Changes to a nanobody designed against HopPmaJ(Pto)

Target, the type III effector HopPmaJ(Pto): MTDFQQAQTEFLQQLEQDDHVFANTLAFIEQWYDFTPSAFQNGSVANAVDQNQGSCKVFALSQLLELTKEQTLQCFGEHYRDVLATPDVDNHHNLRRVLAEGTGNITFASFPLVVKA

Starting nanobody (numbered sequentially, not by an antibody scheme): QVKLEESGGGLVQAGGSLRLSCAASGRTFDSYELGWFRQTPGKERELVAAINFIGGSTHYADSVKGRFTISRDNAKSTVYLQMNSLKPEDTAVYYCAAKSLLDTGTYWGPGTQVTVSS

Predicted structure:
Amino acid sequence: MTDFQQAQTEFLQQLEQDDHVFANTLAFIEQWYDFTPSAFQNGSVANAVDQNQGSCKVFALSQLLELTKEQTLQCFGEHYRDVLATPDVDNHHNLRRVLAEGTGNITFASFPLVVKA
Amino acid sequence: QVKLEESGGGLVQAGGSLRLSCAASGRTFDSYELGWFRQTPGKERELVAAINFIGGSTHYADSVKGRFTISRDNAKSTVYLQMNSLKPEDTAVYYCAAKSLLDTGTYWGPGTQVTVSS
């Protein structure tokens, strides 16, 4: 088992834990992937190349690893938990759209993640 | 959702050094990319330096490369700009900025004046 395969397995197990935080997801991505900012569409939520690039990273990771809706939301850690606790707040539009509609209809101007060599 | 306050500005002779600090309060400091901008009267703010959420990746304007260093201490919720070999053209108001990774919006501090005398 390669170091990357082991790290991926551990990351997926950590997603289920109550103490998973968004910084853990970002650190995993930064360790194993090169990121290039991209505009992206998440259903009806449009994101310019200089907007919401943390969501851009998670959604690209979700497609590469074929994550479920729940796993994708869990990547956001404390922000997912906050969205669940605050159903009437008008923030985190990308998370709230995925919570309501799932991970379908997410497209990128240029795919933003490449596994490091 | 984050409040920023700069400190460490002042008057310095050309060739001198200053260290700017930006203290952050509020939620989830490590979910922000942080940066320093500067502005002279009548001009647009320009990016000086930026640092990612964990401090591993930095970016600098060409005019400051090799002279300025950005760093962050997430435990103290603070970002720093070490400015060495200062020049009169570095004279400006310096602003700390935080860009959310998950929402649209940039948060700005009130700015600190840096004046470099010849």

Nothing here was measured experimentally; all structures and binding effects are computational predictions.

1. The first change was Ser31→Ile in the binder's CDR1, where serine hydrogen-bonded to His79 on a target helix. Against the target, the Ile31 form was predicted to perform far worse than the starting design. No reliable binding arrangement emerged. Isoleucine has no hydroxyl and branches close to the backbone, so it probably both forfeited the bond and crowded the site.

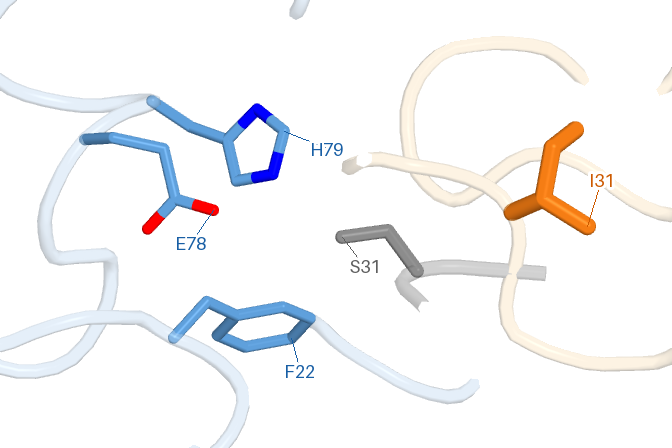
Ser31→Ile overlaid on the earlier pose near target Phe22, Glu78 and His79, with the old side chain gray, the new one orange and target residues blue. Each close-up shows one of several predicted models, with close polar atoms joined by dashes; some don't hold up in repeat predictions, and the text doesn't count them.

2. Leu101→His changed a CDR3 residue that rested against target Phe22 and made backbone hydrogen bonds with target Gln53 and Gly54. By prediction, this was likely a major setback. The complex could not be modelled with confidence. Histidine retains the same backbone groups, so the likelier problem was a rigid, polar ring where leucine had offered a nonpolar surface.

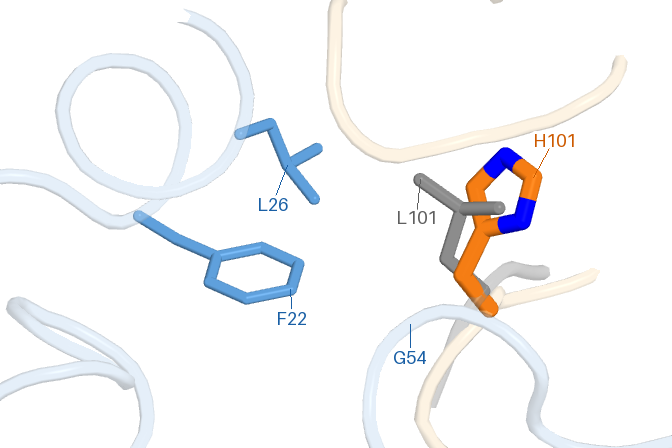
Leu101→His beside target Phe22, Leu26 and Gly54.

3. Ile54→Val shortened a CDR2 side chain that lay against target Glu30. Scoring the change suggested essentially unchanged predicted binding, so it was not kept. Valine touched target Ala27 instead. Apparently isoleucine's extra carbon added little beside a charged residue.

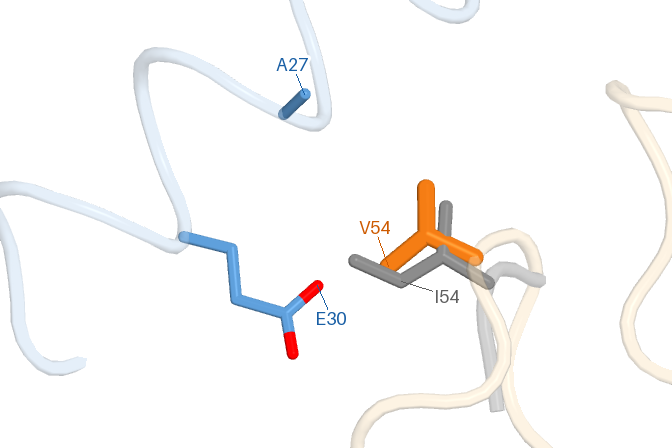
Ile54→Val beside target Ala27 and Glu30.

4. This design combined Asn52→His in CDR2 with Asp103→Pro in CDR3. The binder's Asn52 had hydrogen-bonded to target Glu30. Asp103 had bonded through its backbone to the target's own Asn52, while lying against target His92 and bonding to both its side chain and backbone. The pair was predicted to perform far worse than the starting design, and no dependable pose was found. Proline lacks a backbone NH and a carboxylate, and histidine is bulkier than asparagine, so either could have been responsible.

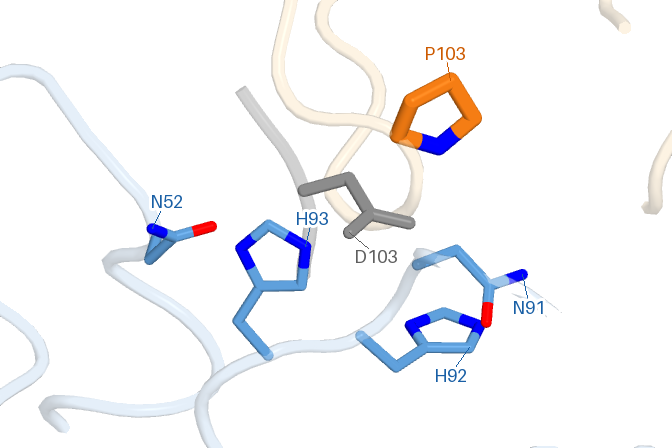
Asp103→Pro overlaid on the earlier pose near target Asn52, Asn91, His92 and His93.

5. Ser31→Phe put an aromatic ring in place of the hydroxyl that bonded to target His79. The calculation made this a likely setback, and a large one. Again the binder had no trustworthy placement. A ring can stack with histidine in principle, but this spot seemed to suit a small polar group better.

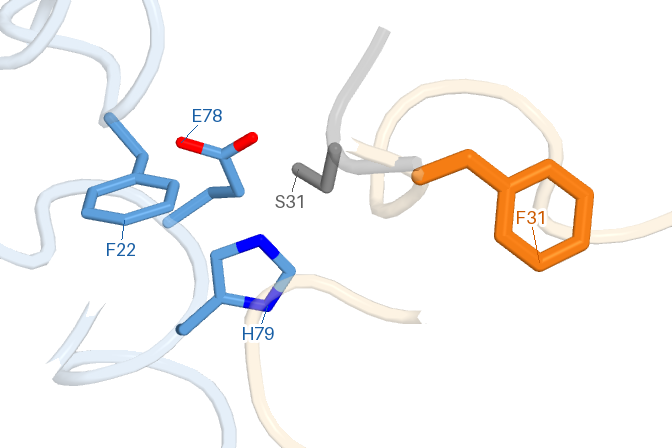
Ser31→Phe overlaid on the earlier pose near target Phe22, Glu78 and His79.

6. Asp103→Gly removed the binder side chain that touched and hydrogen-bonded to target His92. Scoring it suggested about the same predicted binding, and the starting design remained the best so far. The His92 contacts disappeared, as did the bond from binder Lys99 to the backbone of target Asp50. Glycine kept the backbone bond to target Asn52 and added one to that residue's backbone, which may have offset the losses.

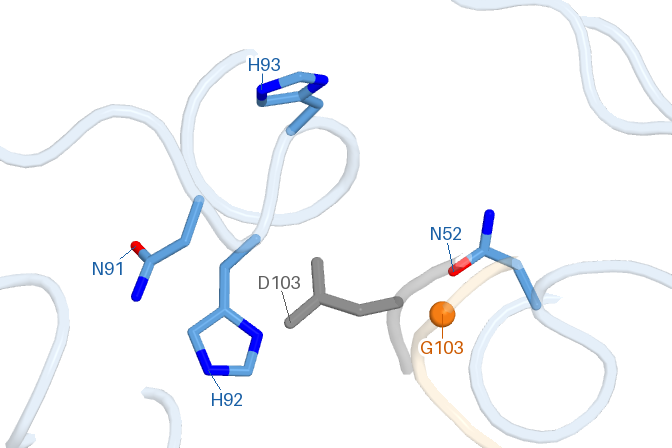
Asp103→Gly beside target Asn52, Asn91, His92 and His93.

7. Ser57→Asp added a negative charge at a CDR2 position with no consistent target contact. The Asp57 form was predicted to perform on a par with the best design so far and was not carried forward. The new carboxylate sat near target Glu30. Like charges repel, but solvent may have screened them at this peripheral site.

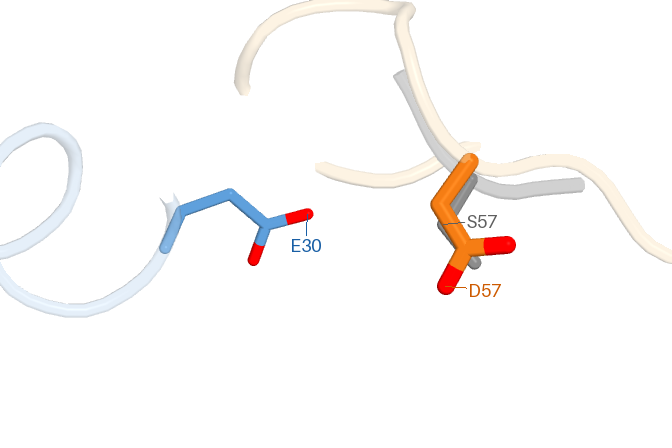
Ser57→Asp near target Glu30.

8. Thr28→Ser removed a methyl group from a CDR1 residue that leaned on target His79. Computationally, this was likely an improvement, and it became the best design so far. Ser28 hydrogen-bonded to target Glu78, and binder Asp30 gained contact with target Ala23. The smaller side chain may have let the loop settle differently and turn its hydroxyl toward the carboxylate.

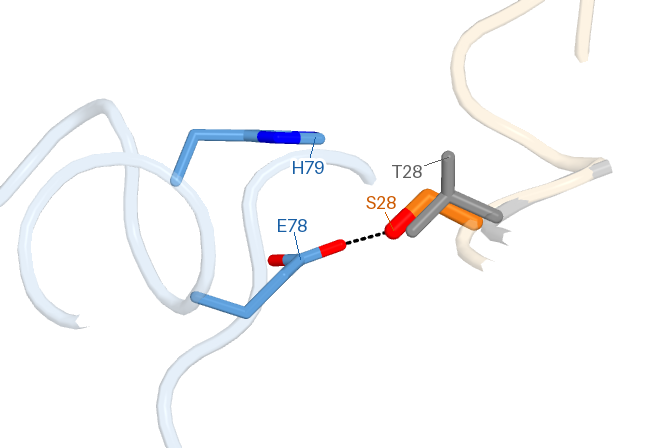
Thr28→Ser beside target Glu78 and His79.

9. Leu34→Met in CDR1 came together with Asp103→Glu in CDR3. Leu34 had no regular contact with the target, while Asp103 engaged target Asn52 and His92. Scoring the pair suggested better predicted binding, and both changes joined Ser28 in the best design so far. Met34 also stayed off the interface. Glu103 preserved aspartate's interactions and additionally touched target Asn91. Its longer reach may have suited that loop, but neither change was tested alone, so an indirect effect of methionine remained possible.

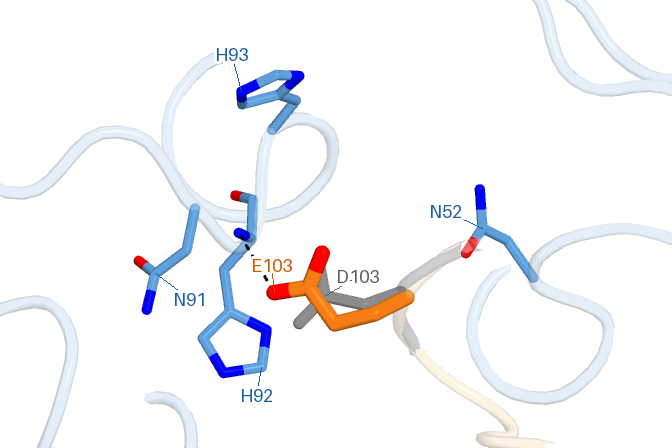
Asp103→Glu beside target Asn52, Asn91, His92 and His93.

10. This design paired Ser31→Lys with Leu101→His. Both original binder residues now touched target Phe22, with Ser31 also bonding to target His79 and Leu101 to the backbone of target Gly54. The double variant was predicted to perform far worse than the best design so far. It yielded no convincing pose. His101 alone had done the same in design 2, so lysine's own effect could not be read, beyond its failure to compensate.

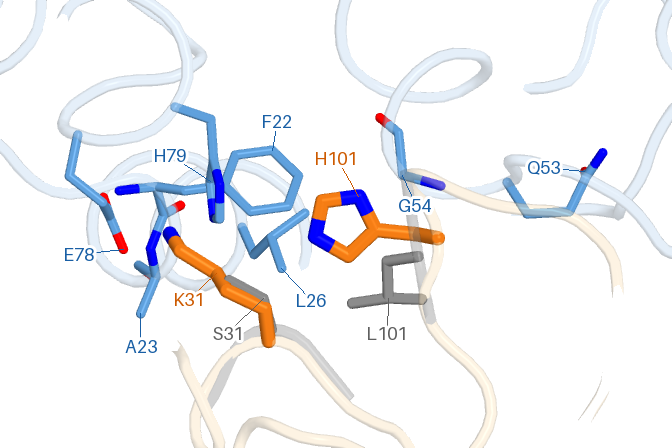
Ser31→Lys and Leu101→His overlaid on the earlier pose near target Phe22, Ala23, Leu26, Gln53, Gly54, Glu78 and His79.

11. Leu102→Met changed the CDR3 residue nestled among target Phe22, Gly54, Ser55, Phe76, His79 and His92. In the model this was likely a setback, and leucine stayed. Methionine reached target Leu95 but lost Gly54 and Ser55. Binder Leu101 gained a backbone bond with target Ser55, while Glu103 lost touch with target Asn91. Leucine's branched tip probably filled the pocket better than a longer, more flexible chain.

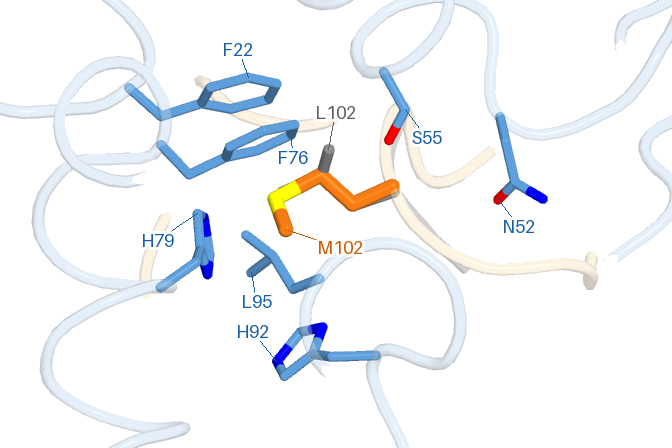
Leu102→Met among target Phe22, Asn52, Ser55, Phe76, His79, His92 and Leu95.

12. Ile54→Asn made a CDR2 position polar; by this stage its isoleucine had no persistent target contact. Scoring the change suggested better predicted binding, and Asn54 was carried forward in the new best design so far. It only grazed target Glu30, so the contacts do not really explain the gain. An amide may simply be more comfortable than a hydrocarbon near solvent and a carboxylate.

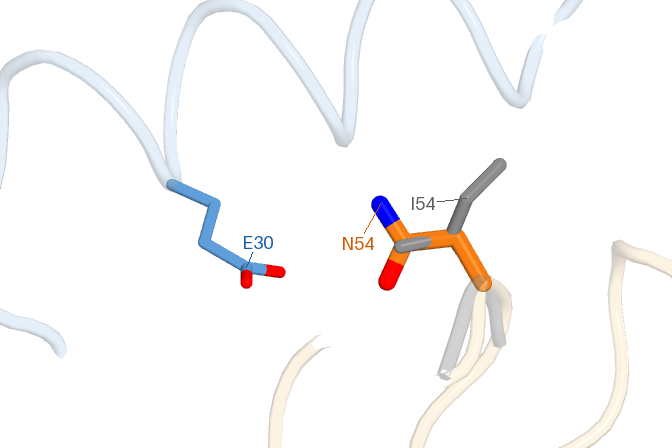
Ile54→Asn near target Glu30.

13. Leu101→Arg introduced a long, charged side chain where the binder's leucine met target Phe22 and shared backbone bonds with target Gln53 and Gly54. The Arg101 form was predicted to perform far worse than the best design so far. Its position on the target could not be established. Together with histidine, this pointed to a site that accommodates large polar groups poorly.

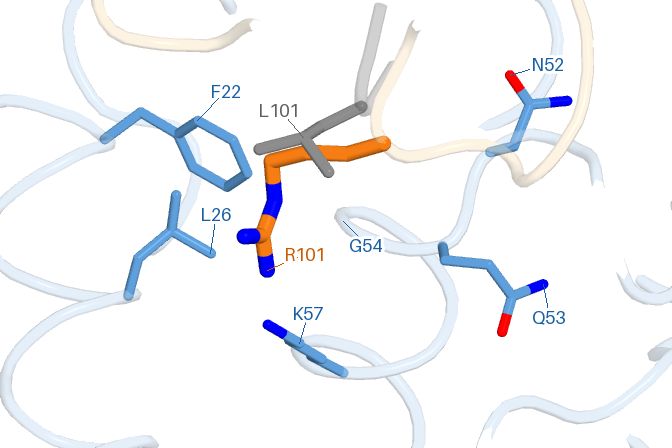
Leu101→Arg overlaid on the earlier pose near target Phe22, Leu26, Asn52, Gln53, Gly54 and Lys57.

14. Glu103→Leu replaced the binder's acidic residue that touched target Asn91 and hydrogen-bonded to target His92 and Asn52. The prediction marked it as a likely setback. Leucine kept the backbone bond to Asn52 and still lay against His92, but lost the His92 hydrogen bonds and the Asn91 contact. Since glycine had been tolerated earlier, the cost may have come from covering polar groups with a side chain unable to bond to them.

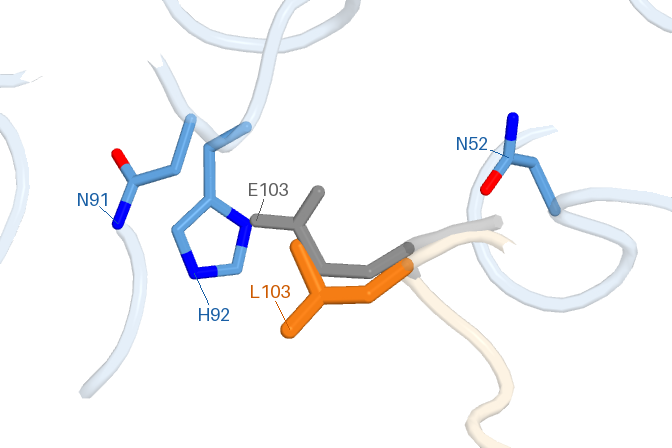
Glu103→Leu beside target Asn52, Asn91 and His92.

15. Asn54→Pro changed the CDR2 residue that lightly brushed target Glu30. Scoring it suggested much poorer predicted binding. Proline sat against Glu30, but neighboring binder Phe53 lost contact with target Ala27. Isoleucine, valine and asparagine had all been accommodated here, so proline's constrained backbone plausibly distorted the loop.

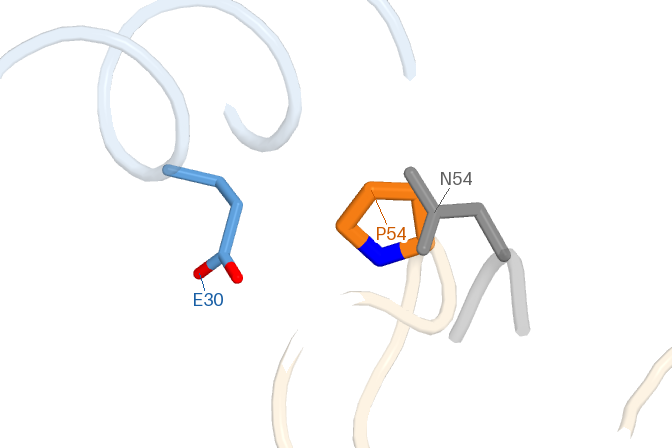
Asn54→Pro beside target Glu30.

16. Ser31→Phe was combined with Leu102→Ile. The binder's Ser31 had touched target Phe22 and bonded to target His79, and Leu102 had occupied the pocket lined by those residues. This form was predicted to perform far worse than the best design so far. Phe31 touched both without the hydrogen bond, and Ile102 kept the pocket contacts except target Ser55. Binder Leu101 gained contact with target Leu26 and a backbone bond with Ser55. However, binder Asp30 moved away from target Ala23 and Glu78, and binder Asn52 lost its bond to target Glu30. Phe31 alone had been very unfavorable in design 5, so isoleucine's share was unclear.

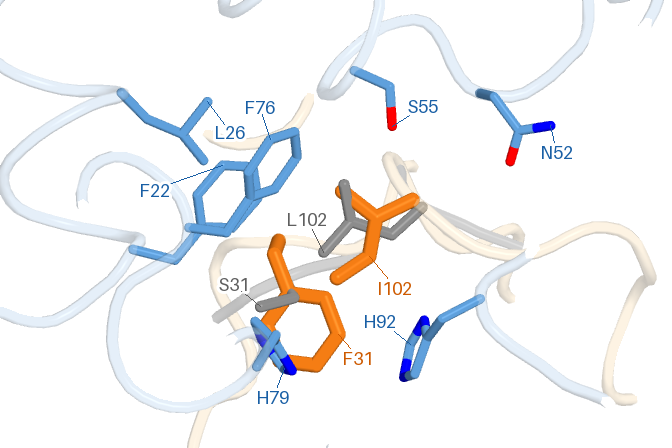
Ser31→Phe and Leu102→Ile among target Phe22, Leu26, Asn52, Ser55, Phe76, His79 and His92.

17. Glu103→Gly took away the binder side chain that engaged target Asn91 and His92. By the calculation it was likely a wash, and glutamate was retained. Those contacts vanished, and binder Leu101 no longer touched target Phe22. As in design 6, glycine kept its backbone bond to target Asn52 and added another, suggesting that backbone bonding could make up for the missing side chain.

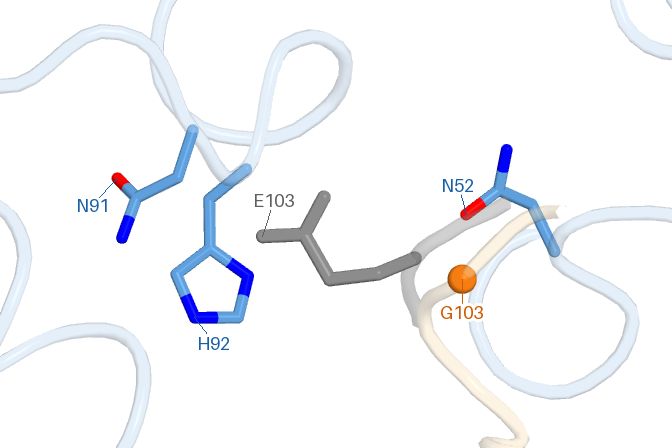
Glu103→Gly beside target Asn52, Asn91 and His92.

18. Phe53→Lys changed the CDR2 ring that lay across target Ala23, Leu26 and Ala27. Scoring it suggested far poorer predicted binding. No credible complex was obtained. Although target Glu30 offered an opposite charge nearby, a slender, charged lysine was probably a poor substitute for a broad ring on this nonpolar helix face.

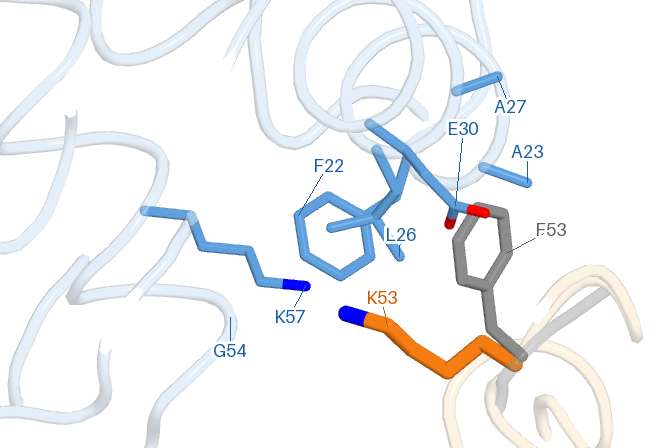
Phe53→Lys overlaid on the earlier pose near target Phe22, Ala23, Leu26, Ala27, Glu30, Gly54 and Lys57.

19. Ser31→Leu enlarged the CDR1 residue that touched target Phe22 and hydrogen-bonded to target His79. The Leu31 form was predicted to perform far worse than the best design so far. Leucine contacted both residues but could not make the bond. Binder Asn54 gained a hydrogen bond to target Glu30, yet binder Arg27 lost its salt bridge to target Asp82, and binder Asp30 and Phe53 both lost target Ala23. The added bulk seemed to displace neighboring parts of the interface.

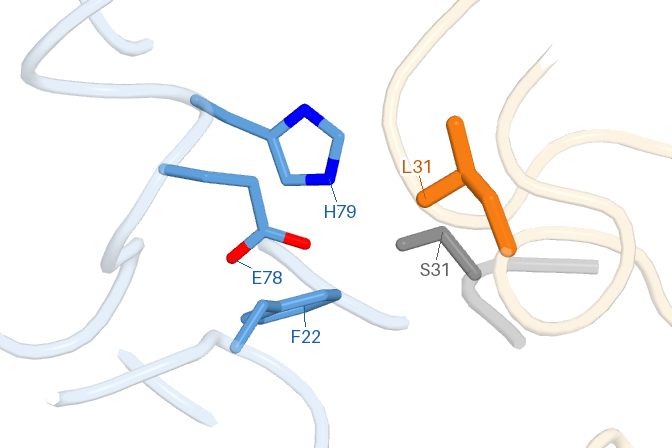
Ser31→Leu beside target Phe22, Glu78 and His79.

The best design overall was design 12, which carried Thr28→Ser, Leu34→Met, Ile54→Asn and Asp103→Glu. It was predicted to bind far better than the starting nanobody, and its interface was modelled with confidence.

Final sequence: QVKLEESGGGLVQAGGSLRLSCAASGRSFDSYEMGWFRQTPGKERELVAAINFNGGSTHYADSVKGRFTISRDNAKSTVYLQMNSLKPEDTAVYYCAAKSLLETGTYWGPGTQVTVSS

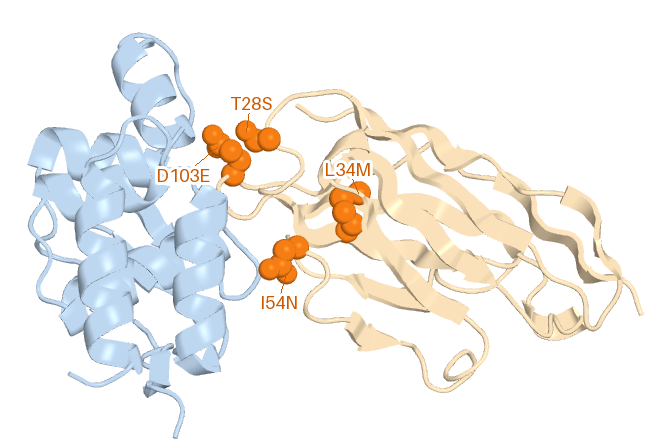
The whole final complex, with the target pale blue, the binder pale orange and side chains that differ from the start shown as orange spheres.

For this target, the predictions favor a nonpolar center with well-fitted polar contacts around it. Binder Leu101 covered target Phe22 while bonding to the backbone of Gln53 and Gly54. Binder Leu102 filled the pocket lined by target Phe22, Phe76, His79 and His92, where methionine did less well. Binder Phe53 supplied a ring for the helix face at target Ala23, Leu26 and Ala27. Beside this center, the predictions strongly favor a small, hydrogen-bonding serine at binder position 31, facing target His79.

Further out, binder position 103 suited an acidic side chain reaching target His92, or glycine, with its backbone bonded to target Asn52. Asparagine was favored at binder position 54 and serine at 28, although the Ser28 bond to target Glu78 did not persist in the final model. The interface also included binder Arg27 with target Asp82, binder Asn52 with target Glu30, binder Lys99 with target Asp50 and binder Thr104 with target Gln51, though none was tested in isolation.

The predictions argue against bulky side chains at binder position 31, histidine or arginine at 101, lysine at 53, leucine at 103 and proline at 54.